Nanobody substitutions against an archaeal 4VR domain protein

The target is the 4-vinyl reductase 4VR domain-containing protein from Candidatus Woesearchaeota archaeon.

Target sequence: MLSAFLKKLLFARQLFMTDGKIEILGKKQIMLPSDIVVALQSLDEKRYYSVVKEGIHSNLTDYAKRIGATNEGMLKVTEEIFETFGLGKPEIIVLDQKKKSAVVRFHAPPIAEACMENKFKECILLPAALAGMFSFLFNKDVDCASVACNTKGALCEYVVK

Starting nanobody, numbered sequentially along the chain: QVQLQESGGGLVQAGGSLRLSCVASGRSFSDDAMVWFRQAPGKERKFVAAILDESTNYAESVKGRFTISRDNAKNTVHLQMNSLKPEDTAVYYCHSVDLEGPDSYWGKGTQVTVSS

Predicted starting complex, target first:
């Protein structure tokens, strides 16, 4: 079953899976289990955060150019990309364009499970991805930290500023 | 030492209005994001409305019917609920997010019941 976003990409010829290649919106992809991607944080959490943040920012910049959207016009598309790529479903509680800050609830069961399986106290992938996302959307370098993870499983609150 | 206390809940007929209040104590909350959530029996807490400075955000299901506001002099946040529907029946929780630190706080909740 394909999401409406994936069906749109398929019909617009922006999704290819042939000859050992996977391309989405002109960017090459590989499919890896989430536990492998999350486990890499154990090598160096600070560098992991920076690499993920910068990578998300760079890829969103390229996606925006490809579809002809402004940074601000990319908000809904970015939420769809995060959900479609398995990062989870961000819910923006507060968005302050003047102060370039946000409060986000992030529902990400697969990433949370991978972090628990690796026994990490904090899952760095999600705040790093949000920092990249909002640095792109705000056109300003911002960072992200968790405030609380207060549901069973995979729901956490994050502050971006 | 930080406490959030909701009030203003009760029983109301469909189409009616209620005004919820959340009084914060222990420190100033003027720089916090203040949020209303609601929880129906057996369901997860769901976002209703939020305010940070002058910026507001609303869940789609309440947009146009509910208005969040704050009075920083009284350290209080309000939720004006108009055109109430039975689906709005829930415990309403006040929630604060400290943007300067890692803390967030929840009130104990106030019951809102909307009869048809």
């Amino acid at each position: 079953m394909l999401s409406a976003f994936l069906k749109k990409l398929l019909f617009a010829r922006q999704l290819f899976m042939t000859d050992g290649k996977i391309e989405i919106l002109g960017k090459k992809q590989i499919m890896l289990p989430s536990d492998i991607v999350v486990a890499l944080q154990s090598l160096d959490e600070k560098r992991y955060y920076s690499v993920v943040k910068e990578g998300i920012h760079s890829n969103l910049t390229d996606y925006a150019k490809r579809i002809g959207a402004t940074n601000e016009g990319m908000l809904k598309v970015t939420e769809e990309i995060f959900e479609t790529f398995g990062l989870g479903k961000p819910e923006i509680i507060v968005l302050d364009q003047k102060k370039k800050s946000a409060v986000v609830r992030f529902h990400a069961p697969p990433i949370a499970e991978a972090c628990m399986e690796n026994k990490f106290k904090e899952c760095i992938l999600l705040p790093a991805a949000l920092a990249g996302m909002f640095s792109f959307l705000f056109n300003k370098d911002v960072d992200c930290a968790s405030v609380a993870c207060n549901t069973k499983g995979a729901l956490c609150e994050y502050v971006v500023k | 030492q930080v406490q959030l206390q909701e009030s203003g809940g009760g029983l109301v007929q469909a189409g009616g209005s209620l005004r919820l209040s959340c009084v914060a104590s222990g420190r100033s909350f003027s720089d916090d994001a203040m949020v209303w959530f609601r929880q129906a029996p057996g369901k997860e807490r769901k976002f209703v409305a939020a305010i940070l400075d002058e910026s507001t955000n609303y869940a789609e299901s309440v947009k146009g019917r509910f208005t969040i506001s704050r009075d920083n002099a009284k350290n209080t946040v309000h939720l004006q609920m108009n055109s109430l529907k039975p689906e709005d029946t829930a415990v309403y929780y006040c929630h604060s997010v400290d943007l300067e630190g890692p803390d967030s706080y929840w009130g104990k909740g106030t019951q809102v019941t909307v009869s048809s």

All structures here are computer models, and the effects on binding are predicted from their interfaces rather than measured.

1. The binder's S55, in CDR2, only grazes the target's L95 and D96. What happens to binding with S55->A? Prediction: Binding increases. A55 packs against target D96, and the binder's N57 gains packing on target I93. Dropping the hydroxyl may let the loop settle closer to the target. A55 is carried forward.

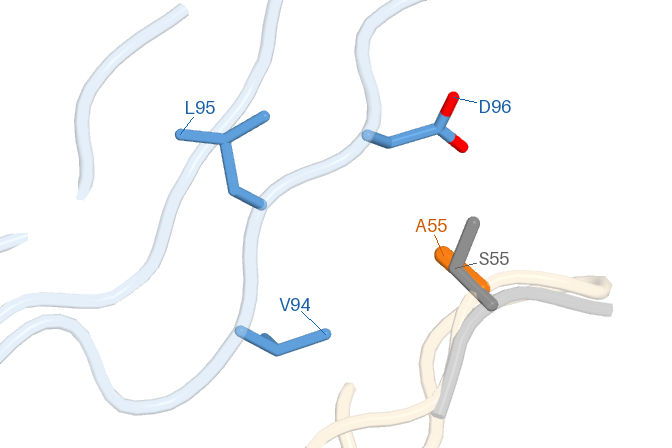
S55->A beside target V94, L95 and D96, with the old side chain in gray, the new one in orange and target residues in blue. These views use one predicted model apiece and draw its polar contacts as dashes; a bond that most other predictions lack is treated as absent in the text.

2. In CDR3, the binder's P102 makes faint contact with target V147. Does the P102->A variant outperform the running best? Prediction: Yes, by a wide margin. A102 lightly touches target A145, S146, V147 and V159, while the binder's L99 gains packing on target V103 and loses a backbone hydrogen bond to target K161. Proline restricts the backbone, so removing it probably lets CDR3 find a better fit. A102 is kept.

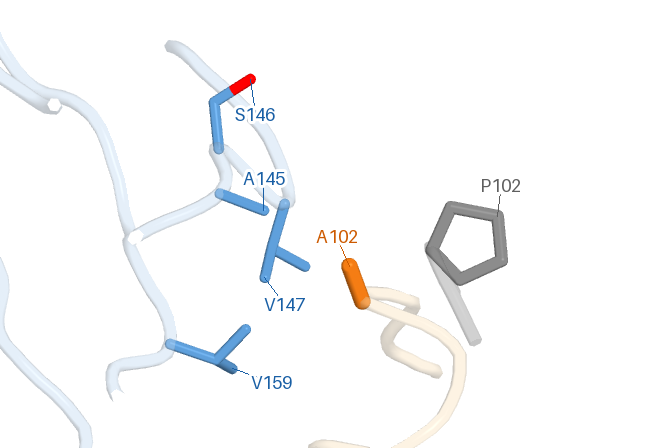
P102->A with target A145, S146, V147 and V159.

3. The binder's H95, in CDR3, hydrogen-bonds to target E157 and packs against it. Is binding increased, decreased or unchanged by H95->Y? Prediction: Sharply decreased. The model cannot place this variant on the target with confidence. Tyrosine can donate a hydrogen bond too, but its longer reach probably suits neither the space nor the position of the carboxylate. H95 stays.

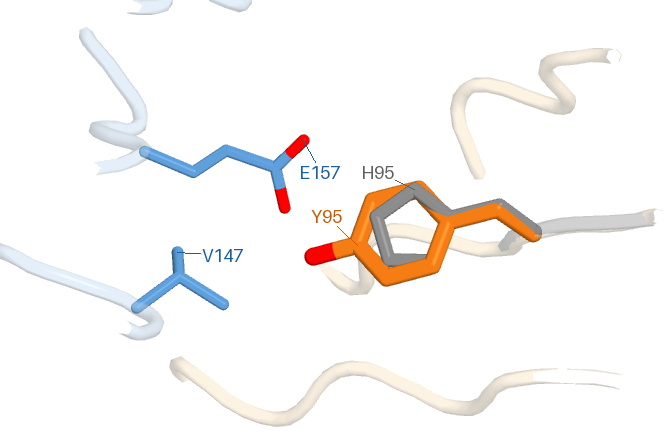
H95->Y, laid onto the earlier design's pose, with target V147 and E157.

4. The binder's D53, in CDR2, sits near target D96, another negative charge. Does D53->N make a worse binder than the running best? Prediction: No, it binds better. N53 hydrogen-bonds to target D96 and packs against target K99. The amide is about the size of the acid it replaces, and likely turns a repulsion into an attraction. N53 joins the running best.

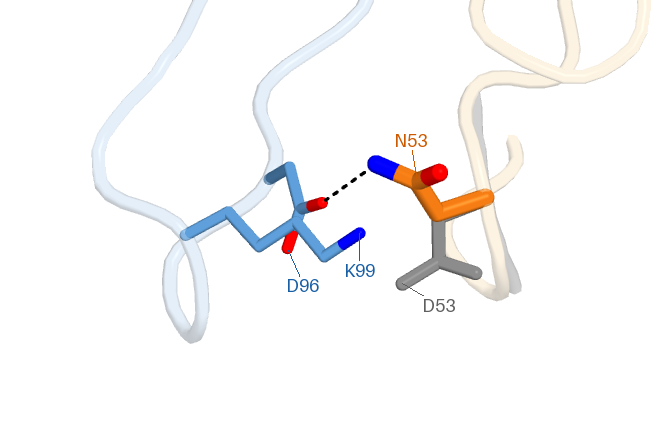
D53->N with target D96 and K99.

5. The binder's A50, in CDR2, rests against target I93 and V94. What does A50->W do to binding? Prediction: Binding falls steeply. W50 packs on target I93, V94 and L95 and hydrogen-bonds to the I93 backbone, and the binder's A33, F37 and S104 also gain contacts. However, binder N53 loses its hold on target D96 and K99, and binder A55 leaves D96. The large ring seems to pry CDR2 away, at a cost the new contacts cannot cover. A50 stays.

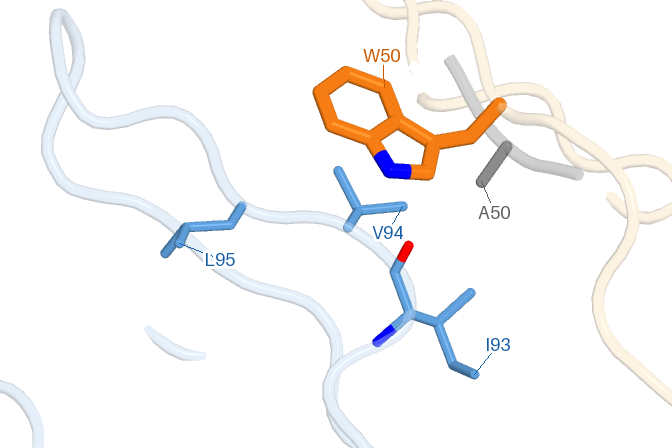
A50->W with target I93, V94 and L95.

6. The binder's V97, in CDR3, packs against target V103. Does the V97->P variant beat the running best? Prediction: No, it falls far short. No reliable binding arrangement emerges. Proline removes a backbone NH and restricts the chain, which may distort the stretch carrying the binder's H95 and L99. V97 is retained.

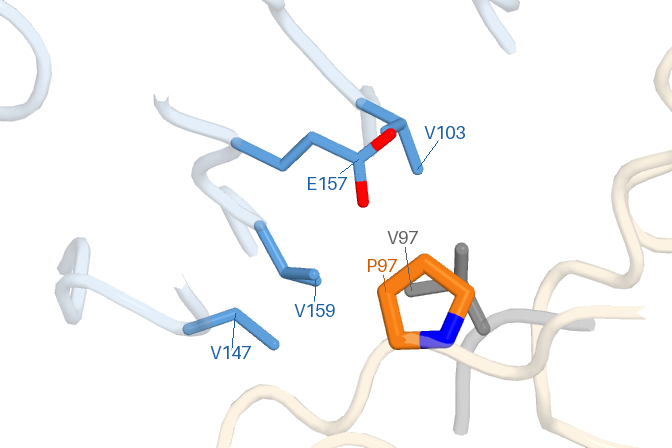
V97->P with target V103, V147, E157 and V159.

7. In CDR1, the binder's A33 just brushes target V94 and V103. Does A33->I raise binding, lower it or leave it unchanged? Prediction: It lowers binding greatly. The complex can no longer be modelled confidently. Isoleucine would match those valines chemically, so the likely problem is a lack of room for a branched side chain. A33 stays.

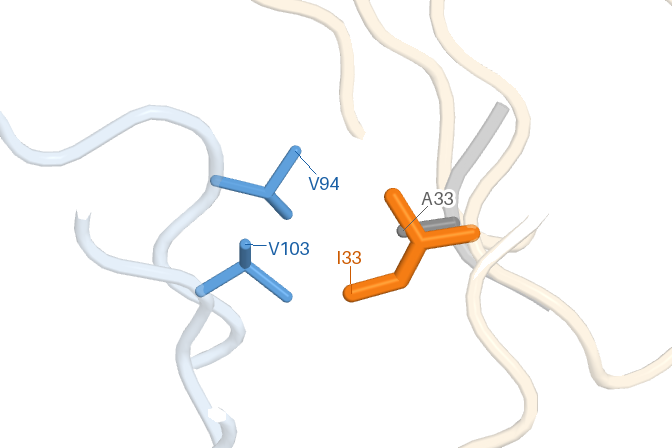
A33->I with target V94 and V103.

8. The binder's A102 lightly touches target A145, S146, V147 and V159. Is the nanobody a worse binder after A102->S? Prediction: No, it binds about the same. S102 skims the same residues, and its hydroxyl appears to find no partner and cause no trouble. The running best keeps A102.

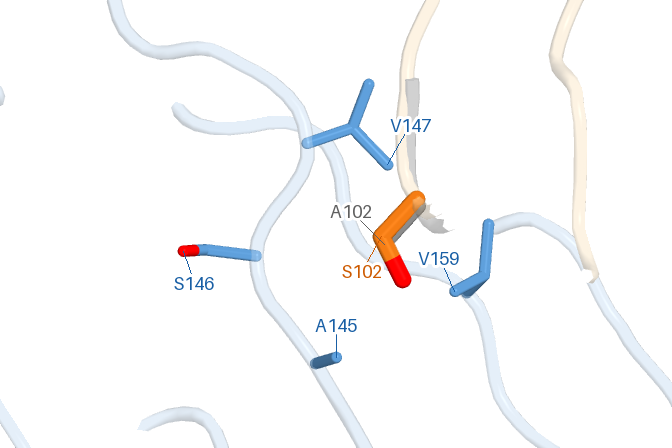
A102->S with target A145, S146, V147 and V159.

9. The binder's I51, in CDR2, has only marginal contact with target V94. What happens to binding with I51->V? Prediction: Binding stays put. V51 is just as peripheral, so the lost methyl group was probably doing little for the interface. I51 remains.

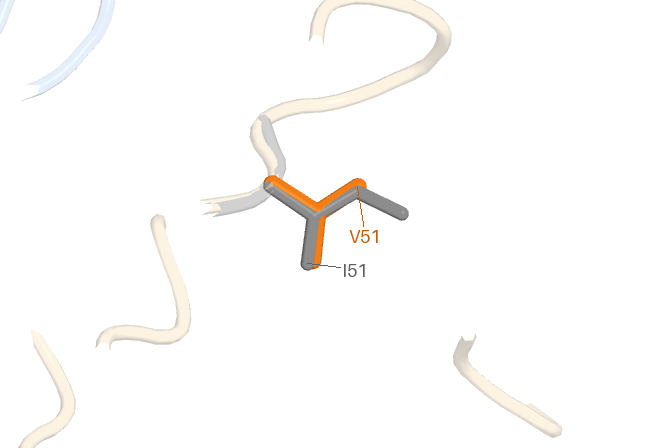
I51->V, with no target residue near enough to be drawn.

10. The binder's L52, in CDR2, packs against target V94 and D96. Does the L52->I variant outperform the running best? Prediction: No, they perform alike. I52 keeps the packing on V94 but not on D96, while the binder's N57 picks up contact with V94. The loss and the gain may simply cancel. L52 is retained.

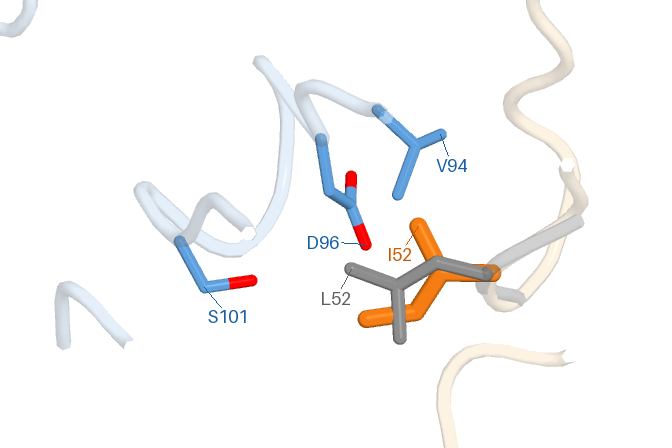
L52->I with target V94, D96 and S101.

11. The binder's A102 sits loosely against target A145, S146, V147 and V159. Is binding increased, decreased or unchanged by A102->V? Prediction: Essentially unchanged. V102 packs more fully on target A145 and V147, with no clear benefit. Since alanine, serine and valine all fare alike here, the earlier gain probably came from removing proline. A102 stays.

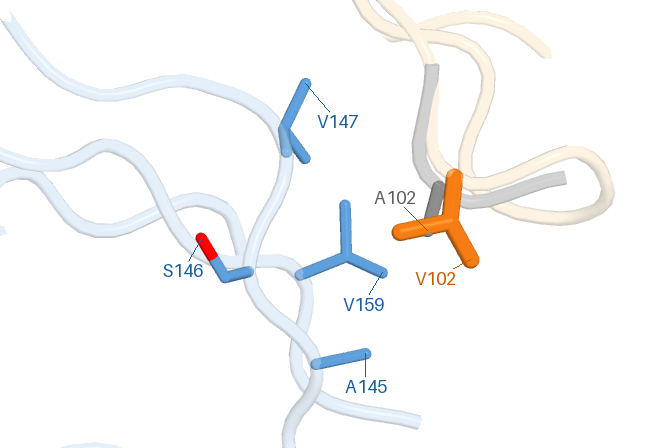
A102->V with target A145, S146, V147 and V159.

12. The binder's E100, in CDR3, only just reaches target K161. Does E100->L leave the binder worse than the running best? Prediction: No, binding is about the same. L100 makes similarly faint contact. The glutamate formed no salt bridge with the lysine in the model, which may be why its charge is dispensable. E100 is left in place.

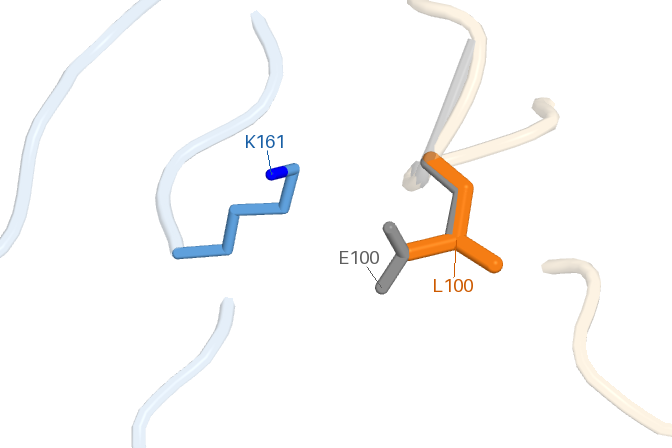
E100->L with target K161.

13. The binder's A50 packs against target I93 and V94. How does binding respond to A50->M? Prediction: It drops sharply. The model finds no trustworthy placement for the binder. Methionine is slimmer and more flexible than tryptophan, yet both fare badly, suggesting that this spot has room for only a small side chain. A50 stays.

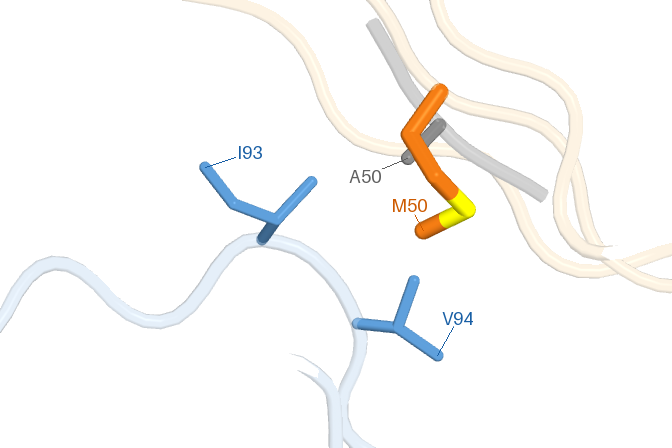
A50->M with target I93 and V94.

14. The binder's T56, in CDR2, grazes target V94. Does the T56->I variant bind better than the running best? Prediction: No, the two are comparable. I56 also makes only glancing contact with V94, so the extra hydrophobic surface probably goes unused. T56 is kept.

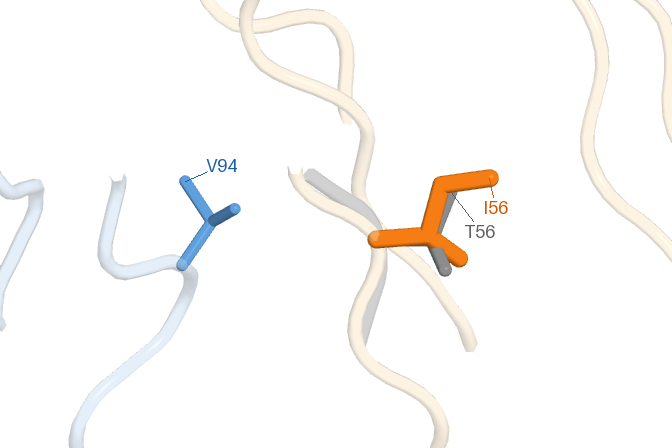
T56->I with target V94.

15. In CDR3, the binder's S104 lightly touches target V147, A148 and E157. Does S104->G increase binding, decrease it or leave it unchanged? Prediction: It leaves binding about where it was. G104 retains only a faint contact with V147, and the binder's L99 stops packing on target V103. The contacts do not explain why that loss has so little effect. S104 stays.

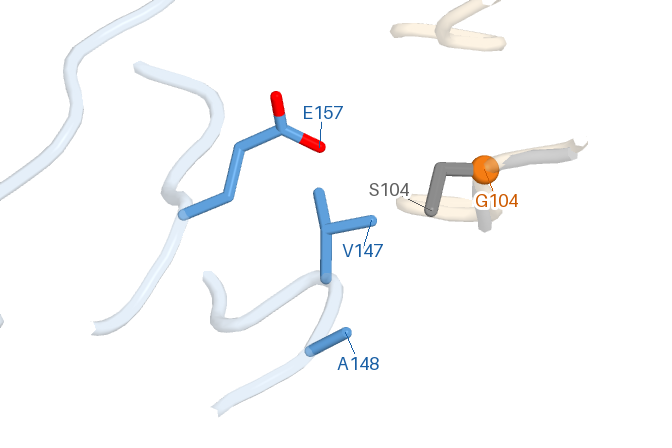
S104->G with target V147, A148 and E157.

The best design overall is the fourth variant, which combines S55->A, P102->A and D53->N. It is predicted to bind far better than the starting nanobody, and its interface is modelled with confidence.

Final sequence: QVQLQESGGGLVQAGGSLRLSCVASGRSFSDDAMVWFRQAPGKERKFVAAILNEATNYAESVKGRFTISRDNAKNTVHLQMNSLKPEDTAVYYCHSVDLEGADSYWGKGTQVTVSS

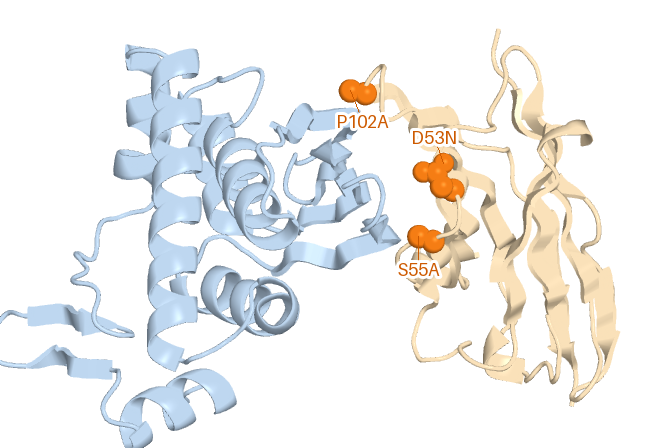
The whole final complex, with the target in pale blue, the binder in pale orange and the side chains that differ from the start as orange spheres.

So what does this target want? The predictions favor a close, largely hydrophobic fit across its strands. The binder's V35, F47, A50 and L52 cover target I93 and V94, while binder V97 packs on target V103 and binder L99 on V103 and V159. Binder F37 rests against target R105, and binder N57 hydrogen-bonds to the backbone of target I92 and I93. Of these positions, only 50, 52 and 97 were varied, so the case for the others rests on their modelled contacts.

Around the target's acidic residues, the predictions favor well-placed hydrogen-bond donors: histidine at binder position 95 for target E157, and asparagine at 53 for target D96. Alanine at binder position 55 also packs on D96, and the binder's E54, never varied, forms a salt bridge with target K98.

Binder positions 33 and 50 do best with alanine, and 102 accepts alanine, serine or valine. The substitutions tried at 51, 52, 56, 100 and 104 make little predicted difference. The models argue against bulk at 33 or 50, tyrosine at 95, proline at 97 or 102, and a negative charge at 53. They also caution against chasing contacts, since a larger side chain can touch more of the target and still give a worse predicted fit.